Student: Here are the two sequences.

The target, ribonuclease HI from Candidatus Omnitrophota: MTIHAKKVFIFTDGGSRGNPGPSAIGVVLKDETGKVIDQVSQYIGSGTNNVAEYMAVVHGLISASNLGYKNISLFMDSQLIARHLEGSYKINDDTLKKYYGIIKALFKGFNSIEITEIPREQNKEADSLVNQALDSAMKNNVNFNPAHARAATRIIK

The starting binder: QESSNREFVRLLVVILKGLDNGDLSKEGVKIFIELLEYFEKNGPPALKYVFKEMKEMLEEYLKNQ

Modelled complex:
């Protein structure tokens, strides 16, 4: 296991076309020099903007953990999600509470996590990855398949 | 490793949607809880607390069925 003493910078974005609608996540990981060390562009099925935003954070933290980082600086352009993750806002949405629970569980694996809300203009790389995943999914008619729910209980095998 | 991460994220979405909608079978949930117990002990340490959290959500789901 490689453990990095330094910080990784994670830029997350999630979105849907329609709310709910086809949804995707975009994630960019950068080292302290600003070099891109990992990227995620992933269609996640039908969902809401807020769920996609949460799932982008989930994937970003998993990626950082797999790379051995313990100190995280997390950037997003969603005020709501930033305020939830900082603990400034009570989460009233039962659906979002579940995703929040997963993120809080992930937090326990890190030494430090700093959360920063940034202007949308500063999150263009992550946004582009969301659009790439959505464009690819729509071109290829990729949809969430109910059979994946039954297969999901077997995928972990 | 990247492929595993994407499949896990997809699985998370499926499971969390199923918890909201009540679409998870009791039999499937019981099997999945056993798998999560295995992964909590034997899987990636970084995901240990996530496996535990998912298991607790699924256990609560069974109690409410």
């Amino acid at each position: 296991m490689t453990i990095h003493a330094k910080k990784v910078f994670i830029f997350t974005d999630g979105g849907s076309r329609g709310n709910p609608g086809p949804s995707a996540i975009g994630v960019v990981l950068k080292d302290e020099t600003g070099k891109v060390i990992d990227q995620v562009s992933q269609y996640i099925g039908s969902g809401t903007n807020n769920v996609a935003e949460y799932m982008a954070v989930v994937h970003g933290l998993i990626s950082a953990s797999n790379l051995g980082y313990k100190n995280i600086s997390l950037f997003m352009d969603s005020q709501l999600i930033a305020r939830h993750l900082e603990g400034s806002y009570k989460i009233n949405d039962d659906t979002l509470k579940k995703y929040y629970g997963i993120i809080k569980a992930l937090f326990k694996g890190f030494n430090s996590i700093e959360i920063t809300e940034i202007p949308r203009e500063q999150n263009k790389e992550a946004d582009s990855l969301v659009n790439q995943a959505l464009d690819s999914a729509m071109k290829n008619n990729v949809n969430f398949n109910p059979a994946h729910a039954r297969a999901a209980t077997r995928i972990i095998k | 490793q990247e492929s595993s991460n994407r499949e896990f994220v997809r699985l998370l979405v499926v499971i969390l949607k199923g918890l909201d909608n009540g679409d998870l079978s009791k039999e499937g949930v019981k099997i999945f809880i056993e798998l999560l117990e295995y992964f909590e002990k034997n899987g990636p340490p970084a995901l240990k607390y996530v496996f535990k959290e998912m298991k607790e959500m699924l256990e609560e789901y069974l109690k409410n069925q």

Where do they meet?

Tutor: The binder has three helices. The first lies across target Met55, His59 and Ile62, reaching Gln42 and Ser46 on one side and Thr95, Lys98 and Tyr99 on the other. The second touches target Ile156, and the third rests on target Ile102, Ala105 and Leu106. All structures and outcomes here come from computed predictions, with no affinity measured.

Student: Take the starting binder as the parent sequence, the best so far, in which each replacement is made. What does glutamate 53 to phenylalanine do?

Tutor: It is predicted to weaken binding. The ring lies against target Gly101 and Ile102, just as the glutamate does, so its bulk finds no new partner. Binder Val14 also loses target Ala152, but the contacts offer no clear cause.

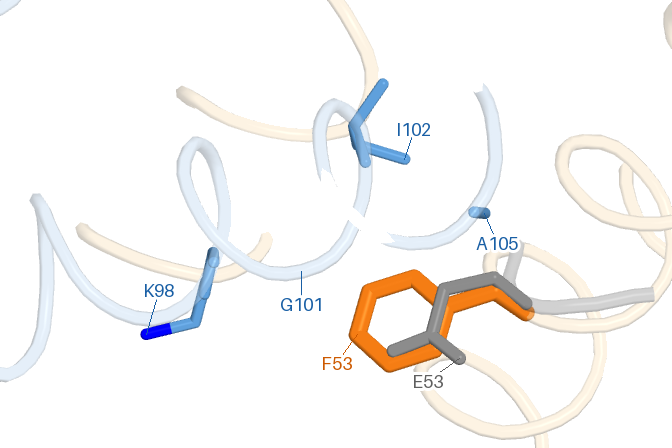
Glutamate 53 to phenylalanine near target Gly101 and Ile102, with the old side chain gray, the new one orange and target residues blue. In every panel, a dashed line is a polar contact in that particular model; a bond that most other predictions lack is treated as absent in the text.

Student: What about asparagine 5 to aspartate, lysine 17 to asparagine and leucine 19 to glutamine?

Tutor: That is a large predicted loss, with no reliable placement of the binder. In the parent sequence, Asn5 hydrogen-bonds to target Asn66, Lys17 bonds to the backbone of target Ser46, and Leu19 leans on target Lys98. Any of these changes could contribute.

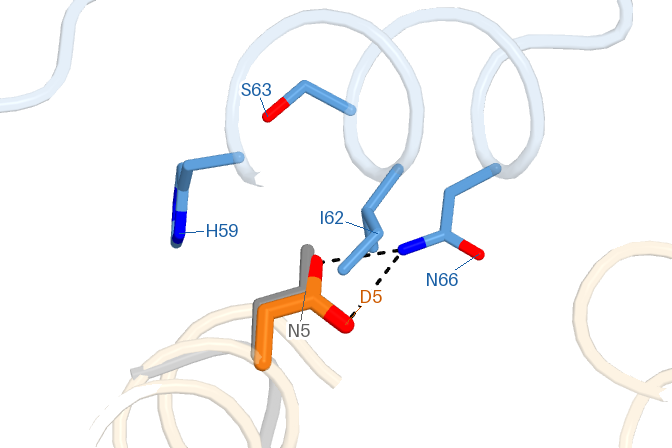
Asparagine 5 to aspartate, with target His59, Ile62 and Asn66.

Student: And tyrosine 49 to isoleucine?

Tutor: It scores below the parent sequence. Tyrosine spans target Ala105 and Lys108, while isoleucine reaches only Ala105. Other contacts shift too, but a long aromatic side chain may be better at covering the hydrocarbon stem of that lysine.

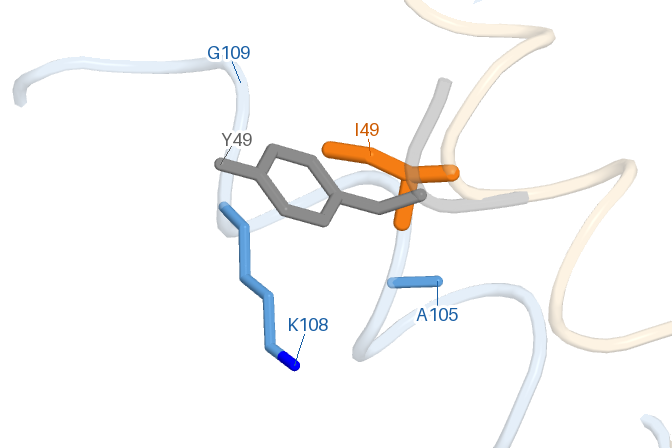
Tyrosine 49 to isoleucine, with target Ala105, Lys108 and Gly109.

Student: How about glutamine 1 to asparagine, arginine 10 to tryptophan and leucine 16 to arginine?

Tutor: The design is predicted to bind far worse, and its position becomes uncertain. Binder Gln1 and Arg10 only graze the target in the parent sequence, whereas Leu16 sits against target Tyr99. Putting a charge into that nonpolar contact is a plausible cost, though it is not tested alone.

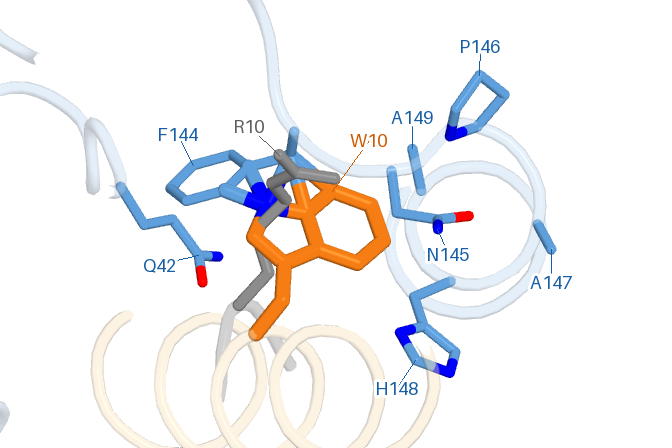
Arginine 10 to tryptophan, with target Gln42, Phe144 and nearby residues.

Student: Suppose we combine asparagine 5 to aspartate, tyrosine 49 to tryptophan and valine 50 to isoleucine.

Tutor: The result is a predicted loss. Binder Asp5 and Trp49 keep the partners of the residues they replace. Ile50 retains target Ile102 and Leu106 but gives up Ala105, and binder Leu12 leaves target Ile102. Larger side chains may fit this patch less well, but the contacts change too little to say.

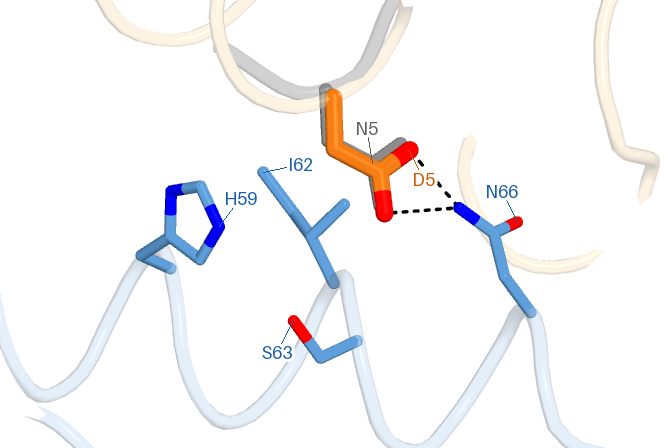
Asparagine 5 to aspartate, beside target Ile62 and Asn66.

Student: What of valine 9 to serine, alanine 46 to asparagine and valine 50 to isoleucine?

Tutor: They score far below the parent sequence. Binder Asn46 gains hydrogen bonding to target Ser65, and Ile50 trades target Ala105 for Ile62. But Ser9 only brushes target His59, where valine fits against it. The binder shifts, and its Asn5 loses target Ile62 and Asn66. New hydrogen bonding apparently cannot make up for an unseated first helix.

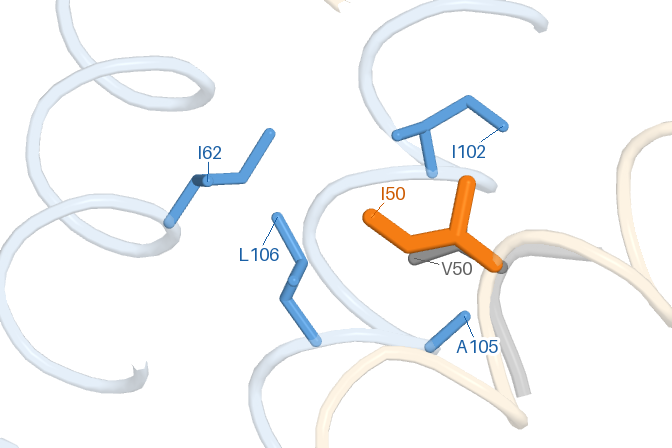
Valine 50 to isoleucine, with target Ile62, Ile102, Ala105 and Leu106.

Student: Now arginine 10 to phenylalanine, lysine 17 to asparagine and phenylalanine 39 to isoleucine?

Tutor: Predicted binding is about the same, so the parent sequence stays. Binder Phe10 gains a nonpolar contact with target Ile44, while the shorter Asn17 gives up the bond to target Ser46. Position 39 has no lasting contact either way. A gain and a loss may be cancelling.

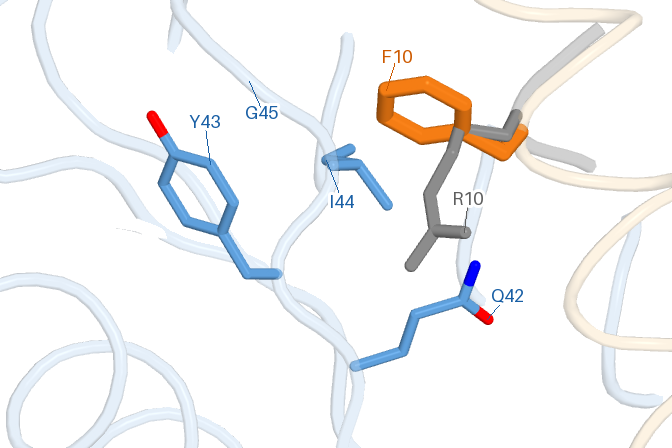
Arginine 10 to phenylalanine, with target Gln42, Tyr43 and Ile44.

Student: What happens with aspartate 20 to histidine?

Tutor: It brings a large predicted gain and becomes the parent sequence. Histidine keeps the hydrogen bond to target Thr95, yet loses the salt bridge to target Lys98. Farther along the helix, binder Glu2 and Asn5 engage target His59, and Arg10 bonds to the backbone of target Ile44. The local contacts do not explain the gain; perhaps the whole helix seats better.

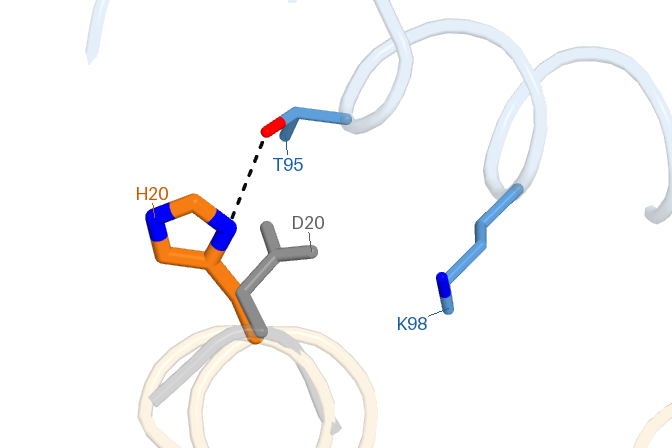
Aspartate 20 to histidine, with target Thr95 and Lys98.

Student: From there, what about glutamine 1 to methionine, leucine 12 to phenylalanine and aspartate 23 to serine?

Tutor: Binding is predicted to weaken sharply, and no dependable complex emerges. In the parent sequence, Gln1 touches target Asn66, Leu12 rests on target Met55, and Asp23 meets target Ile156 and the backbone of Lys157. A rigid ring might crowd Met55, but the causes cannot be separated.

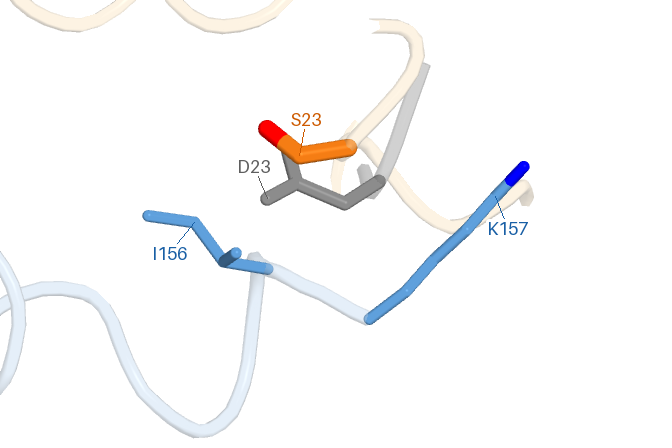
Aspartate 23 to serine, with target Ile156 and Lys157.

Student: And lysine 17 to aspartate?

Tutor: That is predicted to bind far worse. Lysine bonds to the backbone of target Ser46, while aspartate makes no lasting contact, and binder Arg10 loses its bond to target Ile44. A short, negative side chain probably cannot stand in for a long hydrogen-bond donor here.

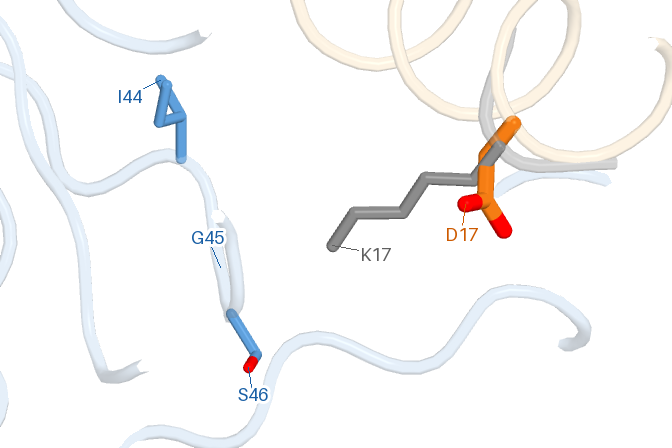
Lysine 17 to aspartate, with target Ile44, Gly45 and Ser46.

Student: What does serine 25 to threonine do?

Tutor: It scores level with the parent sequence and is not kept. Both residues bond to the backbone of target Arg154 and Ile155, which suits their shared hydroxyl group. Threonine adds packing against target Ile155 and Ile156, while binder Gly22 loses its bond to target Lys157.

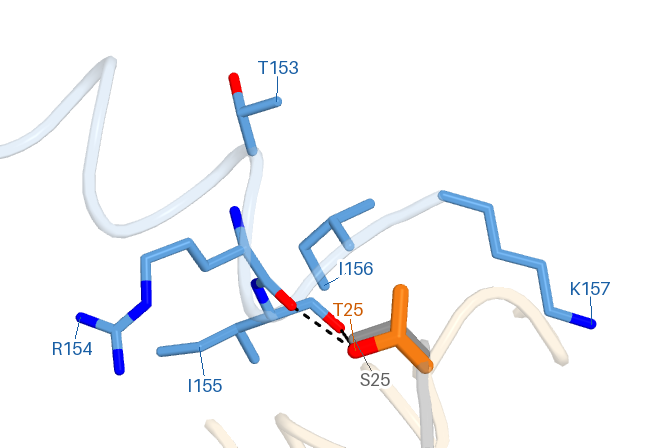
Serine 25 to threonine, with target Arg154 through Lys157.

Student: And glycine 28 to isoleucine?

Tutor: The predicted loss is large. Glycine lightly touches target Arg154 and Ile155, whereas isoleucine holds no stable contact. Binder Gly22 loses target Lys157, and Arg10 loses target Ile44. Having no side chain may let the target's tail lie close.

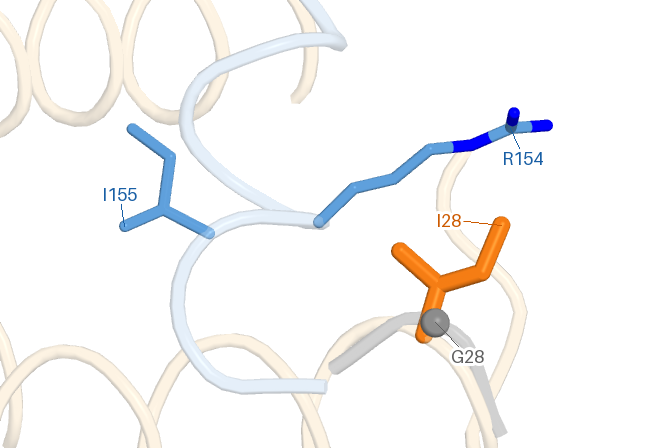
Glycine 28 to isoleucine, with target Arg154 and Ile155.

Student: How do arginine 6 to glutamate, arginine 10 to phenylalanine and leucine 47 to histidine fare?

Tutor: They score far below the parent sequence. Binder Glu6 keeps the backbone bond to target Gln42. Phe10 retains target Phe144 but loses Ile44, and the more polar His47 scarcely reaches target Ile62, where leucine packs. Binder Leu12 also leaves target Met55. Poorer nonpolar coverage may be the shared problem.

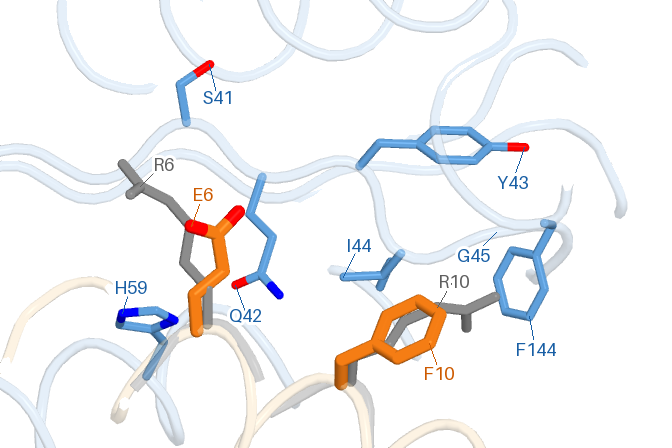
Arginine 10 to phenylalanine and arginine 6 to glutamate, with target Gln42, Ile44, His59 and Phe144.

Student: What about lysine 17 to glutamine?

Tutor: It is predicted to weaken binding greatly. Glutamine keeps the bond to the backbone of target Ser46, so the contacts do not account for this. Lysine's charge or reach may matter, although the earlier combination containing Asn17 scores level with its own parent sequence, so context may matter too.

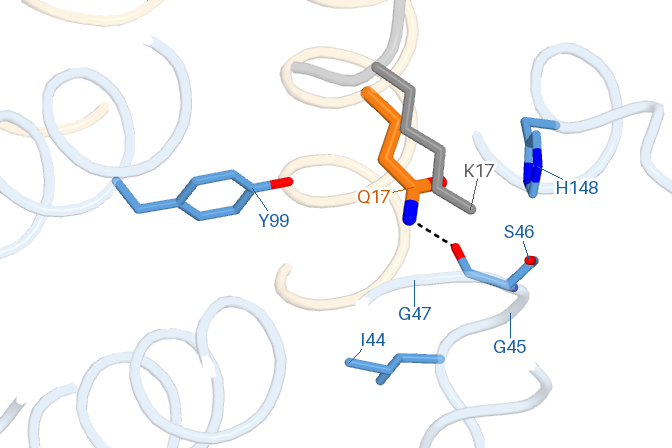
Lysine 17 to glutamine, with target Ser46, Tyr99 and His148.

Student: Consider phenylalanine 8 to tyrosine, leucine 12 to valine and glycine 28 to alanine.

Tutor: That design is predicted to bind far worse and cannot be placed with confidence. It adds a hydroxyl to the ring facing target Ile62, shortens the side chain on target Met55, and adds a methyl near target Arg154 and Ile155. Each is small, yet any could disturb a close fit.

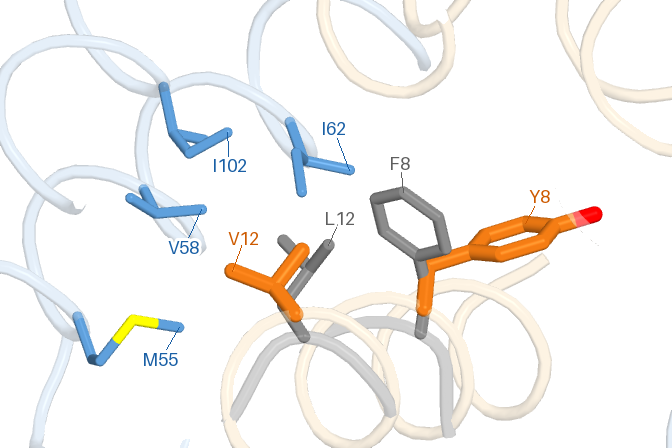
Leucine 12 to valine and phenylalanine 8 to tyrosine, with target Met55, Val58, Ile62 and Ile102.

Student: What about arginine 10 to isoleucine, valine 14 to threonine and leucine 16 to isoleucine?

Tutor: Together they are predicted to strengthen binding, and this becomes the parent sequence. Binder Ile10 still packs against target Ile44, though arginine's hydrogen bond and its contact with target Phe144 are gone. Position 14 has no persistent contact before or after. Ile16 keeps target Lys98 and Tyr99 and adds Ile102, which binder Leu12 also regains. Better nonpolar packing is a reasonable reading, but no single replacement can take the credit.

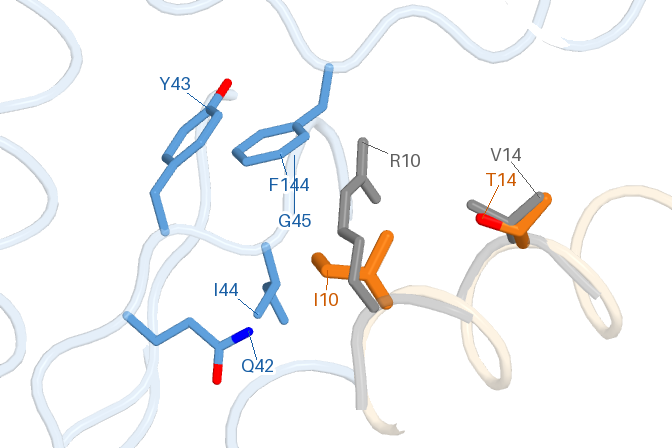
Arginine 10 to isoleucine and valine 14 to threonine, with target Gln42, Ile44 and Phe144.

Student: And arginine 6 to lysine?

Tutor: The prediction is essentially unchanged, and the parent sequence keeps arginine. Both long, positive side chains lie against target Gln42, and the backbone hydrogen bond persists.

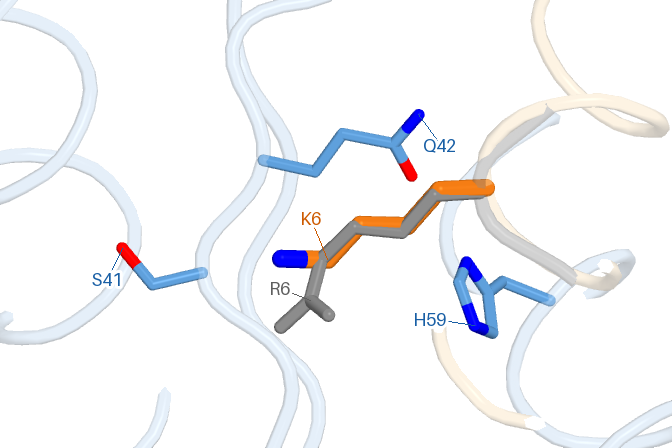
Arginine 6 to lysine, with target Ser41, Gln42 and His59.

Student: What if arginine 6 to lysine comes with leucine 19 to isoleucine and glycine 28 to serine?

Tutor: Then there is a large predicted loss. Binder Lys6 and Ile19 keep target Gln42 and Lys98 respectively, but Ser28 loses glycine's light contact with the tail. The binder shifts, pulling its Pro44 and Ala46 away from target Ser65. Since Lys6 alone is neutral, suspicion falls on the other replacements, particularly Ser28, given the result with Ile28.

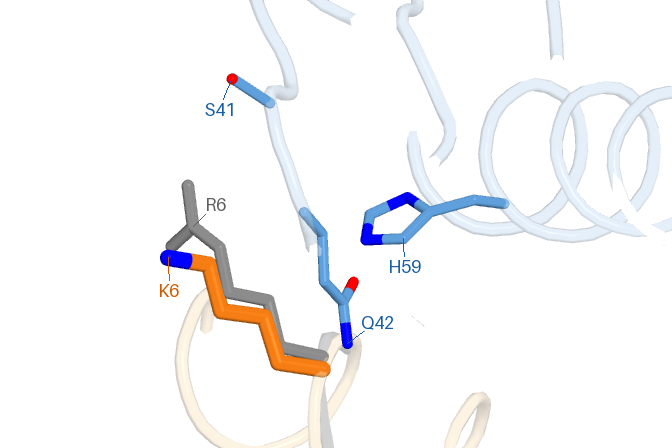
Arginine 6 to lysine, beside target Ser41, Gln42 and His59.

Student: Which design is best overall?

Tutor: The one carrying aspartate 20 to histidine, arginine 10 to isoleucine, valine 14 to threonine and leucine 16 to isoleucine. It scores far above the start, with a confidently predicted interface.

Its sequence: QESSNREFVILLVTIIKGLHNGDLSKEGVKIFIELLEYFEKNGPPALKYVFKEMKEMLEEYLKNQ

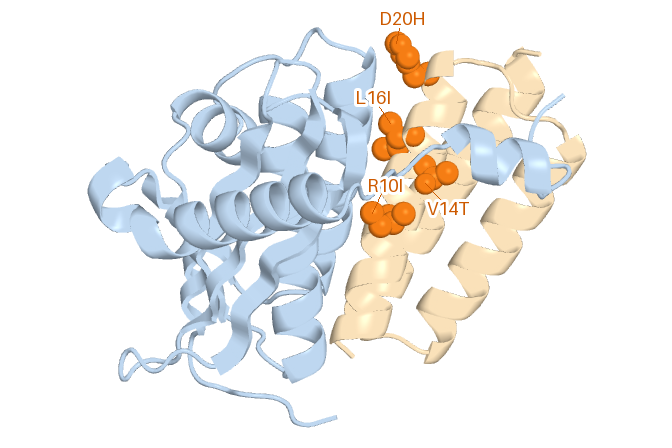
The whole final complex, with the target pale blue, the binder pale orange and side chains that differ from the start as orange spheres.

Student: So what does this target want from a binder?

Tutor: The predictions favor a nonpolar face over target Met55, His59, Ile62 and Ile102, supplied by binder Phe8, Val9, Leu12, Val13, Ile16, Leu47 and Val50. Ile10 covers target Ile44, and Tyr49 reaches target Lys108. Much of that evidence comes from combined replacements.

Around this face, they favor binder His20 at target Thr95, Lys17 at target Ser46, a long positive residue at position 6, and serine or threonine at 25 against the tail's backbone. They disfavor aspartate or glutamine at 17, phenylalanine at 53, isoleucine at 49 and, it appears, any side chain at 28. Polar residues within the nonpolar face also look costly, and an added hydrogen bond is no assurance of a predicted gain if the binder shifts out of place.